Redesigning an antibody Fv against a Sel1 repeat protein

Our target is a Sel1 repeat family protein from Nitrospina sp., with this sequence: MLASAPVYADDFQDGQNAYRRGEYRVAFEKFKSLAQEGNPQAQWLLSGLYARGMGVARDYVEALMWSAIAGANGVEIAIIGRDMLQKQMAPNQVNDAYKQAREWMKEFNKN

Here is the starting Fv, with VH and VL each numbered sequentially: VH: QVQLQQPGAELVQPGTSVRLSCKASGYTFTDYDMHWVKQRPGQGLEWIGEIDPEDGQINYNEKFKTKATLTVDKSSSTAYMQLSSLTSEDSAVYYCTRSERGGMSLDYWGQGTLVTVSA VL: DIQMTQSPASLSASVGETVTITCRASGNILFGLAWYQQKQGKSPQLLVYNAAVLADGVPSRFSGSESGTQYSLKINSLQPEDFGSYYCQHFAIFLVTFGSGTKLELK

Predicted complex (target, then binder):
């Protein structure tokens, strides 16, 4: 019998708890896994970890990519974050991030 | 032992600029982001921006982007904020406060500098 | 823009009472909702971070909680030193926003 209703909630909660304890690499790995599985809130949080360099090297291209994906999945605050990130980035970095976001979403939708 | 030391007050003329200082001690200056916060008398808190002393990366609140300029001097562990084109709207207490690099929990605050803009 | 709606704006209470202050964010935020106490004439001090974690030295009568986009600070059994102003604060990547504040006054 599955440890049922909270399975995804447990993984998300585990990531949040790791962050609260200062275990940022653990939080990053949890949210990266959930983001790759299509969890929109994890996509937004992963964007923040990349933008702030918490548990992973700071990377605005990855941050913008994931905020754009989260925004497309209905996370409204990620749209605000996406627009803020663009203001800090060179145009070619912005173009790279959106290209990667579109490629990721195309591949995800094939599954 | 963490301290953020700010001058108590600055009296300035309208139309001029002022540079506020925040001298950090008791911790490794480049391991923490420095933030600046405005509070007018009897009013709430407004975030101005942050600077990462390690690489100089700055993020401004859009409202303050043309008003404030953030800098650091690593050798003296001092953060600075310059306020330009002063008006009476700029009369306030200005706090420096720090967070872990990348974090936004503002765990230590300076005592604040009261800026008074009067003719 | 992300807004924090903090309520109530002011609150009168007696020593020993339990009070609750709330903040509502305009959307889900990155990890960073915090609560600050500012006593009159002093700089703010961190009480709670990550919605529910007490900062060092903060008495256990303070507690934070979250439900969706709504965040609460509860103070059980008010003490004389608890009167002052309270602010919530969140961030989303580069946007830091404070709530409008709650002034907690002795009745």
């Amino acid at each position: 019998m599955l440890a049922s209703a909270p399975v995804y909630a447990d993984d998300f909660q585990d990531g949040q708890n790791a962050y609260r304890r200062g275990e940022y690499r653990v939080a990053f790995e949890k949210f990266k896994s959930l983001a790759q599985e299509g969890n929109p809130q994890a996509q937004w949080l992963l964007s923040g970890l990349y933008a702030r360099g918490m548990g992973v090297a700071r990377d605005y291209v990855e941050a913008l990519m994931w905020s754009a994906i989260a925004g497309a999945n209905g996370v409204e605050i990620a749209i605000i974050g996406r627009d803020m990130l663009q203001k800090q980035m060179a145009p070619n970095q912005v173009n790279d991030a959106y290209k990667q976001a579109r490629e990721w979403m195309k591949e995800f939708n094939k599954n | 032992q963490v301290q953020l030391q700010q001058p108590g007050a600055e009296l300035v003329q309208p139309g001029t600029s002022v540079r506020l200082s925040c001298k950090a001690s008791g911790y490794t200056f480049t391991d923490y982001d420095m933030h600046w916060v405005k509070q007018r008398p009897g009013q709430g808190l407004e975030w101005i921006g942050e600077i990462d002393p390690e690489d100089g990366q700055i993020n401004y609140n859009e409202k303050f982007k043309t008003k404030a300029t953030l800098t650091v001097d690593k050798s003296s562990s001092t953060a600075y904020m310059q306020l330009s084109s002063l008006t009476s709207e700029d009369s306030a207490v200005y706090y420096c406060t720090r967070s872990e690099r990348g974090g936004m929990s503002l765990d230590y605050w300076g005592q604040g500098t009261l800026v008074t803009v009067s003719a | 823009d992300i807004q924090m709606t903090q309520s109530p704006a002011s609150l009168s209470a007696s020593v020993g009472e339990t009070v609750t202050i709330t903040c509502r964010a305009s959307g889900n935020i990155l990890f960073g909702l915090a609560w600050y106490q500012q006593k009159q004439g002093k700089s703010p001090q961190l009480l709670v971070y990550n919605a529910a974690v007490l900062a060092d030295g903060v008495p256990s009568r303070f507690s934070g909680s979250e439900s969706g986009t709504q965040y609460s600070l509860k103070i059980n059994s008010l003490q004389p030193e608890d009167f002052g102003s309270y602010y919530c604060q969140h961030f989303a990547i580069f946007l830091v926003t404070f709530g409008s504040g709650t002034k907690l006054e002795l009745k």

Every structure and every effect on binding here is computed, and none is measured.

We begin with VL A92Y, in CDR-L3. Per the model, binding moves downward relative to the starting design. The alanine only grazes the target's M84, and with tyrosine there the complex cannot be placed reliably, so we have no contacts to explain the drop. The starting design remains our best so far, the incumbent.

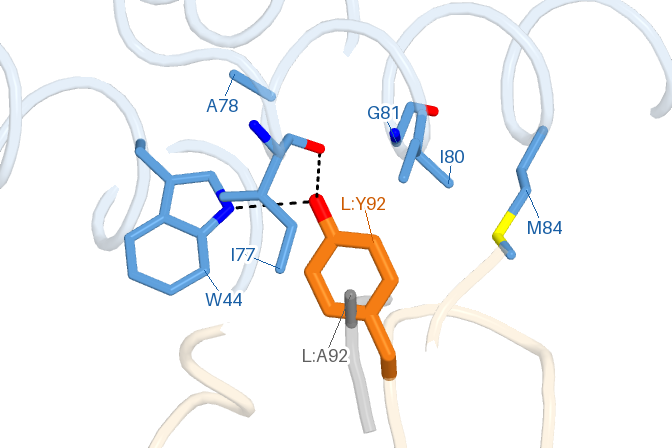
VL A92Y is shown near target W44, I77, I80 and M84, with the old side chain gray, the new one orange and the target's residues blue. Each close-up shows one of several predicted models, with close polar atoms joined by dashes; the text follows the consensus of the predictions, so the two can differ.

Round two moves next door, to VL I93P. Note that this replacement greatly weakens predicted affinity. The isoleucine rests against target W44, G81 and L85, and its backbone hydrogen-bonds to target R52. The proline variant yields no trustworthy structure. Perhaps its ring restricts the backbone just where the loop must meet that arginine.

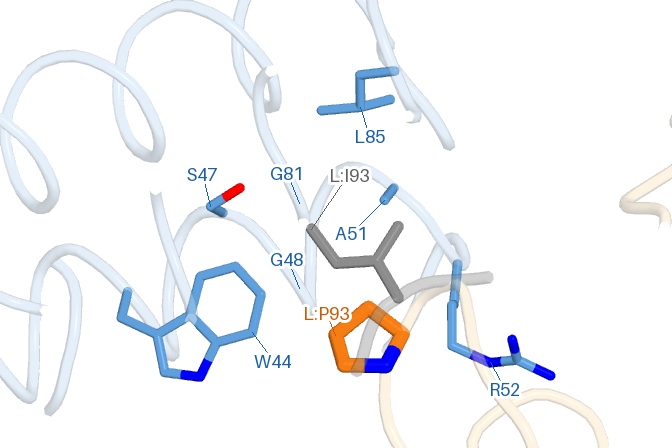
VL I93P is shown with target W44, R52, G81 and L85.

Round three combines VL L30W, A52D and I93L. On this prediction, the trio would make binding stronger. At VL 30, tryptophan keeps the leucine's contact with target L45 and trades target G48 for Q41. VL 52, which had no steady partner, now offers a negative charge and forms a salt bridge with target R20. Leucine at VL 93 preserves the isoleucine's contacts and adds target A51, which VL F94 also reaches. We cannot divide the credit, and all three replacements go into the new incumbent.

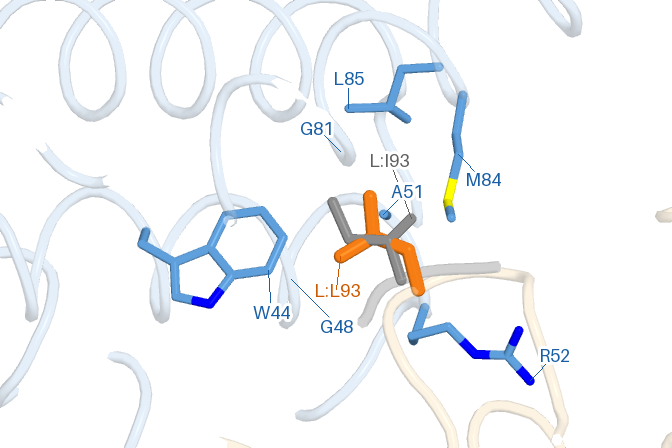
VL I93L is shown among target W44, A51, R52, G81 and L85.

Round four tries VL F31W with VL L93W. Checked in silico, the pair looks like a major downgrade. In the incumbent, VL F31 lies against target Y19, W44, L45 and G48 and makes a backbone hydrogen bond to that tyrosine, while VL L93 sits by target A51 and G81. The variant has no dependable binding geometry. Crowding is a reasonable guess, though either tryptophan could be responsible, and neither is kept.

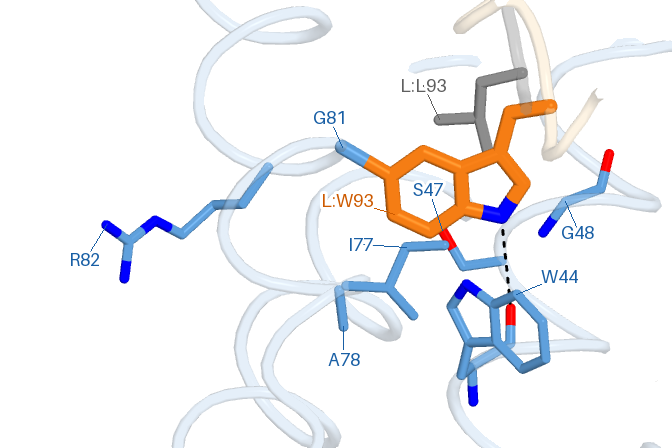
VL L93W is shown near target W44, G48, I77 and G81.

Round five turns to VH D33H and VH M104L. Against the target, this form is predicted to perform worse than the incumbent. VH D33 has a salt bridge with target R52, whereas the histidine merely brushes target R58. Leucine at VH 104 finds target Y19, where methionine had no steady contact. Meanwhile, VH G102 loses its backbone hydrogen bond to target R52, and VL F94 leaves target A51. The losses around the arginine plausibly outweigh the added packing.

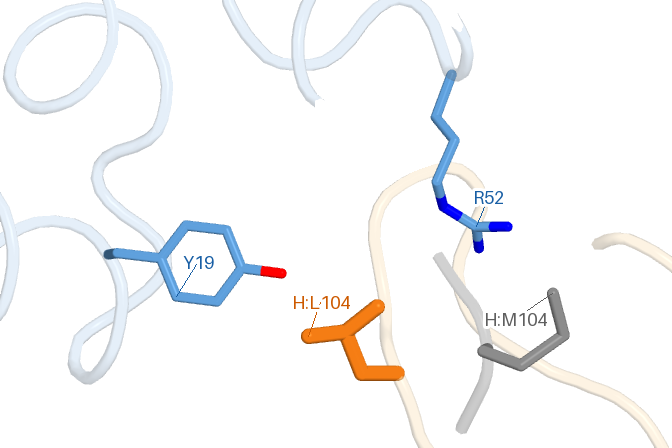
VH M104L is shown with target Y19 and R52.

Round six pairs VH E50Q with VH I58S. Per the model, binding moves sharply downward from the incumbent. VH E50 also forms a salt bridge with target R52, while VH I58 hardly reaches target Q88. Glutamine has nearly the shape of glutamate without its charge, so we may suspect the missing bridge. But the replacements come together, and the variant's structure is too uncertain to inspect.

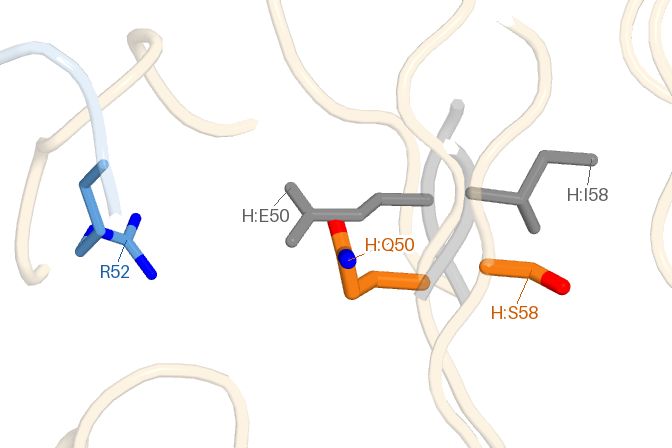
VH E50Q and I58S are shown with target R52.

Round seven brings VL W30Y and VL F31I, in CDR-L1. Note that together they improve predicted affinity. Tyrosine at VL 30 keeps target Q41, gives up L45, and reaches W44, V75 and I77. The smaller isoleucine at VL 31 retains only target L45 from the phenylalanine's broad footprint. Elsewhere, VH E100 settles against target Y24, VH M104 against target R52, and VL I2 against target I80. That spread suggests the whole Fv seats a little differently. Both replacements are carried forward.

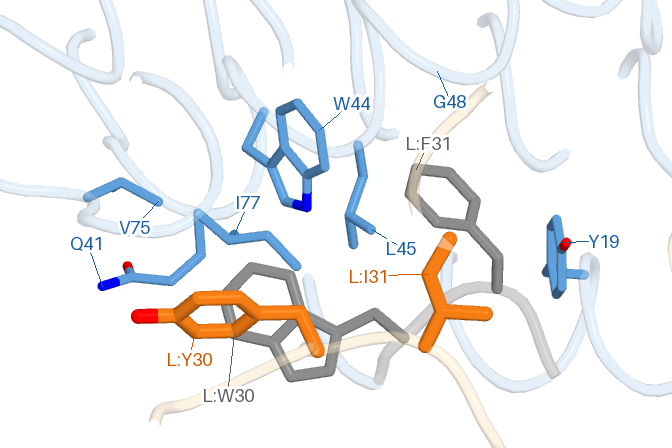
VL W30Y and F31I are shown with target Y19, Q41, W44, L45, V75 and I77.

Round eight is a single replacement, VL G32D. On this prediction, it would make binding stronger. Glycine has no steady contact, and the aspartate only skims target Y19, which explains little. The benefit may come through its neighbors: VL Y30 shifts from target I77 to L45, VL I31 shifts from target L45 to R20, and VL N50 gains target Y19. Replacing a flexible glycine might also steady the loop. The aspartate joins the incumbent.

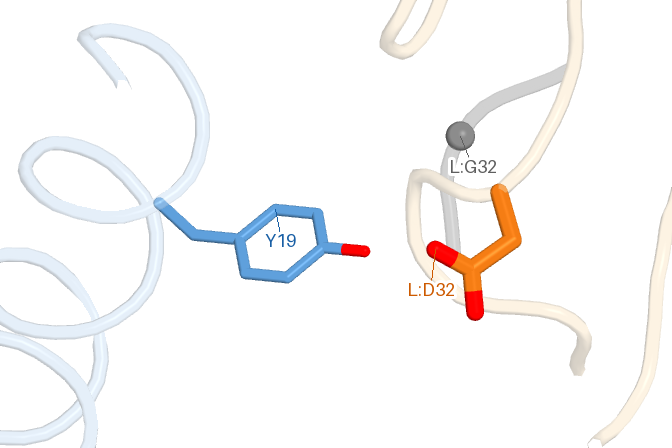
VL G32D is shown beside target Y19.

Round nine puts tryptophan back, with VL Y30W. Checked in silico, it looks like a wash. The tyrosine contacts target F12, Q41, W44 and L45. Tryptophan lies against target Q16, Y19, F31 and L45, and hydrogen-bonds to that glutamine. VL D32 and N50 gain hydrogen bonds too, but target R52 loses its salt bridges with VH D33 and E50 and its bond to the VH G103 backbone. Gains on one side seem to cancel losses on the other, and the incumbent stays.

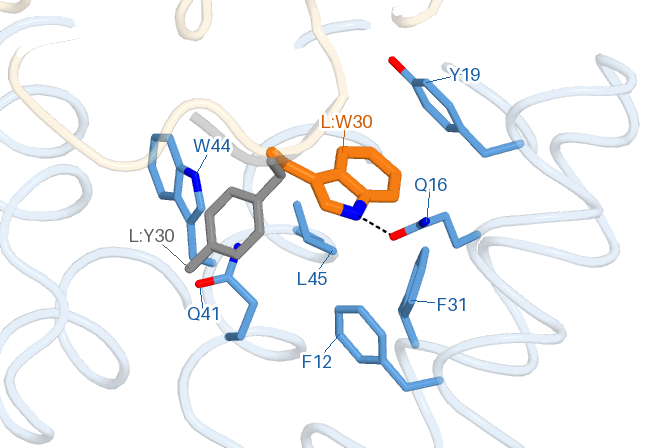
VL Y30W is shown among target F12, Q16, Y19, F31 and L45.

Round ten combines VL Y30W with VL A92Y. Against the target, this form is predicted to perform on a par with the incumbent. The tryptophan again bonds to target Q16. At VL 92, alanine touches only target I77, while tyrosine spreads over target W44, I77, I80 and G81, hydrogen-bonding to W44 and the I77 backbone. However, VH E100 lets go of target Y24, and VL L93 of target W44. A side chain can gain contacts without the design gaining anything, and we keep neither replacement.

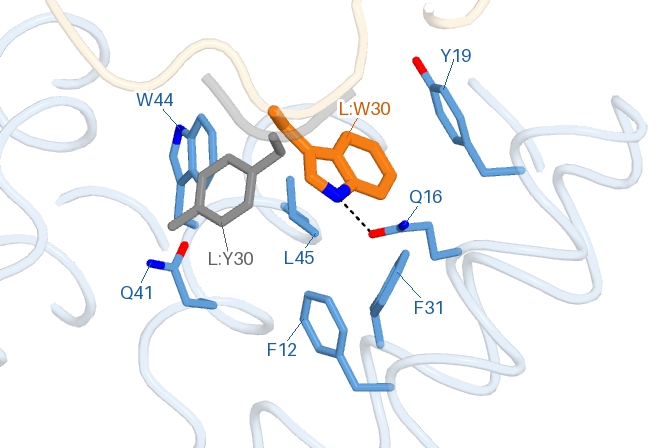
VL Y30W is shown with target Q16, Y19, F31, W44 and L45.

Round eleven tries VH Q57E, VH M104L and VL A92Y. Per the model, binding moves downward relative to the incumbent. Glutamate at VH 57 keeps the glutamine's contacts with target R58 and Y60 and adds packing against the latter. Leucine at VH 104 leans on target R52 as methionine does, and VL Y92 extends from target I77 to I80 and M84. The visible cost is that VH E100 again loses target Y24. Since round ten tolerates that loss, the contacts do not fully explain this drop.

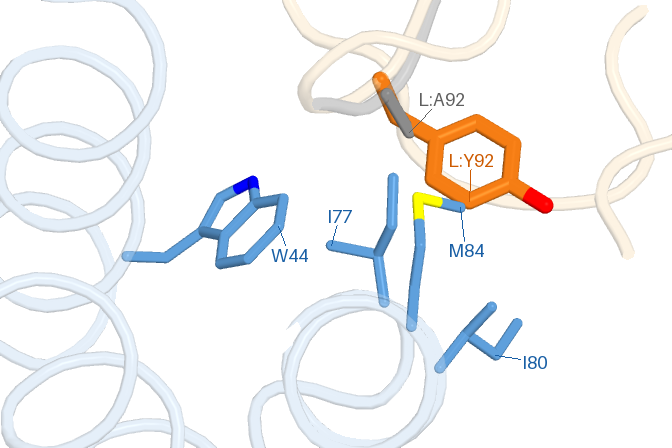
VL A92Y is shown with target W44, I77, I80 and M84.

Round twelve pairs VL Y30W with VL D32Y. Note that this pairing improves predicted affinity. Compared with tyrosine, VL W30 leaves target Q41, keeps F12, W44 and L45, and adds Y19, F31 and a hydrogen-bonded Q16. At VL 32, where aspartate scarcely met target Y19, tyrosine lies against target Y19, W44 and L45. The VH G103 bond to target R52 goes, but the salt bridges survive. Tryptophan alone makes no difference in round nine, so the gain appears to need VL Y32, by itself or in partnership. Two rings plausibly suit this largely aromatic patch, and both enter the incumbent.

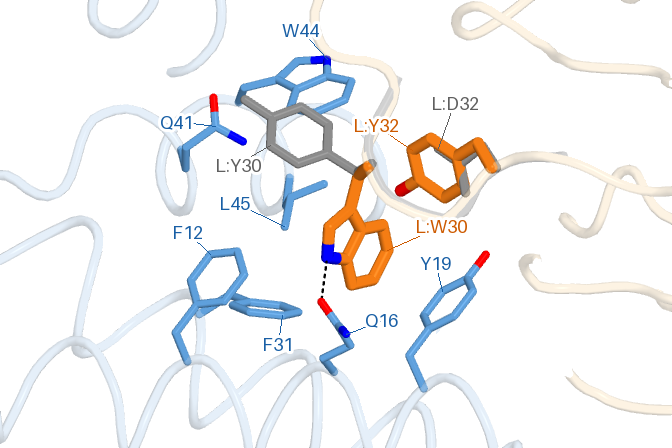
VL Y30W and D32Y are shown with target F12, Q16, Y19, F31, W44 and L45.

Round thirteen makes VH R101Q and VL D52M. On this prediction, binding would be essentially no different. Either residue at VH 101 just grazes target M54. At VL 52, methionine exchanges the salt bridge with target R20 for packing against the same arginine, which suggests that a charge is optional here. The incumbent is unchanged.

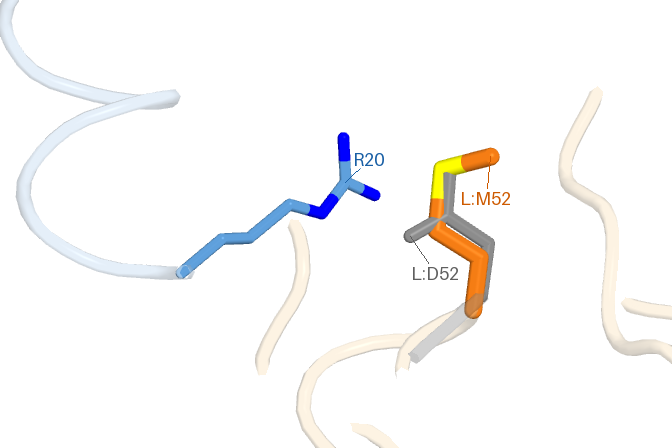
VL D52M is shown beside target R20.

Round fourteen combines VH E50F, VL A92W and VL F94K. Checked in silico, this looks like a severe downgrade. Phenylalanine at VH 50 forfeits the salt bridge with target R52 and finds no steady partner. VL F94 spans target A51, Y60, M84, L85 and Q88, of which lysine keeps only M84. VL W92 does reach target W44, I77 and G81, but VH contacts with target Y24, R58 and Q88 fall away. Taking an acid from an arginine and putting a charge on a greasy surface could both hurt, though we cannot separate them.

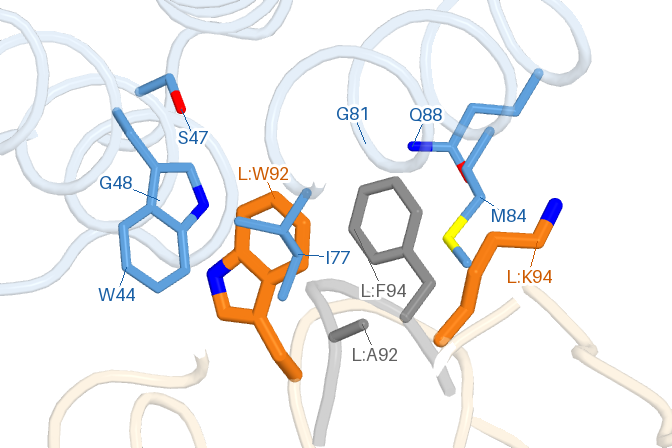
VL F94K and A92W are shown with target W44, I77, G81, M84 and Q88.

Round fifteen tries VL N50I with VL F94E. Against the target, this form is predicted to perform far worse than the incumbent. VL N50 rests on target Y19 and has a backbone hydrogen bond with target R20, while VL F94 covers the patch around target M84 and L85. No reliable complex emerges for the variant. A charge at VL 94 is again a suspect, but again it does not come alone.

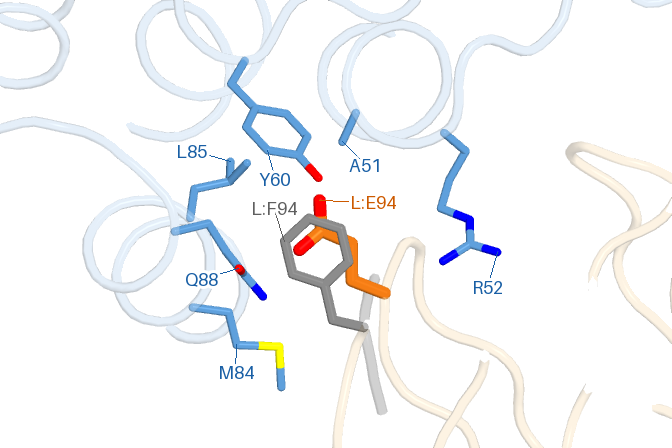
VL F94E is laid onto the earlier design's pose, near target A51, Y60, M84, L85 and Q88.

Round sixteen tests VL F94W by itself. Per the model, binding moves neither up nor down to speak of. Tryptophan keeps target Y60, M84, L85 and Q88 but loses A51. The VH I58 backbone gains a hydrogen bond to target Q88, and VL L93 reaches target M84. Target R52 picks up a hydrogen bond with VL Y32 while losing its VH salt bridges and its bond to the VL L93 backbone. These exchanges appear to balance, and phenylalanine stays.

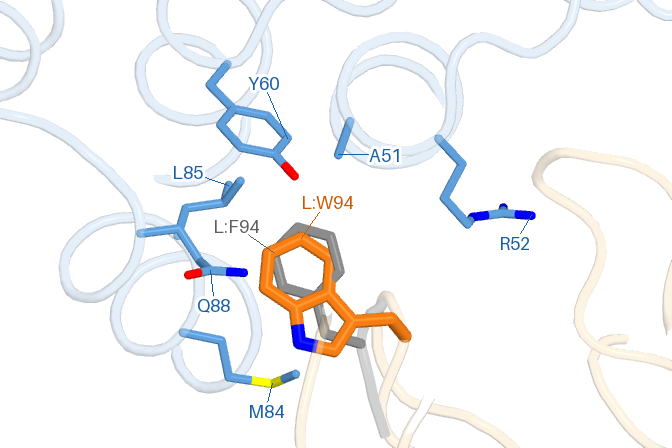
VL F94W is shown with target R52, Y60, M84, L85 and Q88.

The best design overall is therefore the incumbent from round twelve, carrying VL L30W, F31I, G32Y, A52D and I93L with VH unchanged. It is predicted to bind far better than the start, through a confidently modelled interface. Here is its sequence: VH: QVQLQQPGAELVQPGTSVRLSCKASGYTFTDYDMHWVKQRPGQGLEWIGEIDPEDGQINYNEKFKTKATLTVDKSSSTAYMQLSSLTSEDSAVYYCTRSERGGMSLDYWGQGTLVTVSA VL: DIQMTQSPASLSASVGETVTITCRASGNIWIYLAWYQQKQGKSPQLLVYNADVLADGVPSRFSGSESGTQYSLKINSLQPEDFGSYYCQHFALFLVTFGSGTKLELK

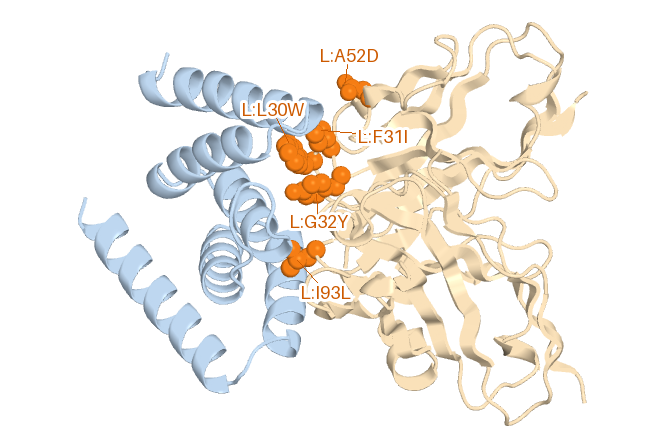
The final complex is shown with the target pale blue, the binder pale orange and the side chains that differ from the start as orange spheres.

So what does this target want from a binder? The predictions favor aromatic side chains over target Y19, W44 and L45, supplied by tryptophan at VL 30 together with tyrosine at VL 32, with isoleucine between them. Around target A51, M84 and L85, they favor an aliphatic residue such as leucine at VL 93 and an aromatic one, phenylalanine or tryptophan, at VL 94.

They also favor acids facing the target's arginines. VH D33 and E50 meet target R52, and every variant replacing either fares worse, although always with other replacements present, and some variants lose those bridges at no net cost. VH D52 and D55, never varied, meet target R58. VL D52 and E66 meet target R20, with methionine apparently tolerated at VL 52.

Finally, the predictions argue against proline at VL 93 and, less directly, against paired tryptophans at VL 31 and 93 or a charge at VL 94. They favor leaving VL 92 small, since no design with a large ring there improves on its incumbent, however well that ring seems to fit.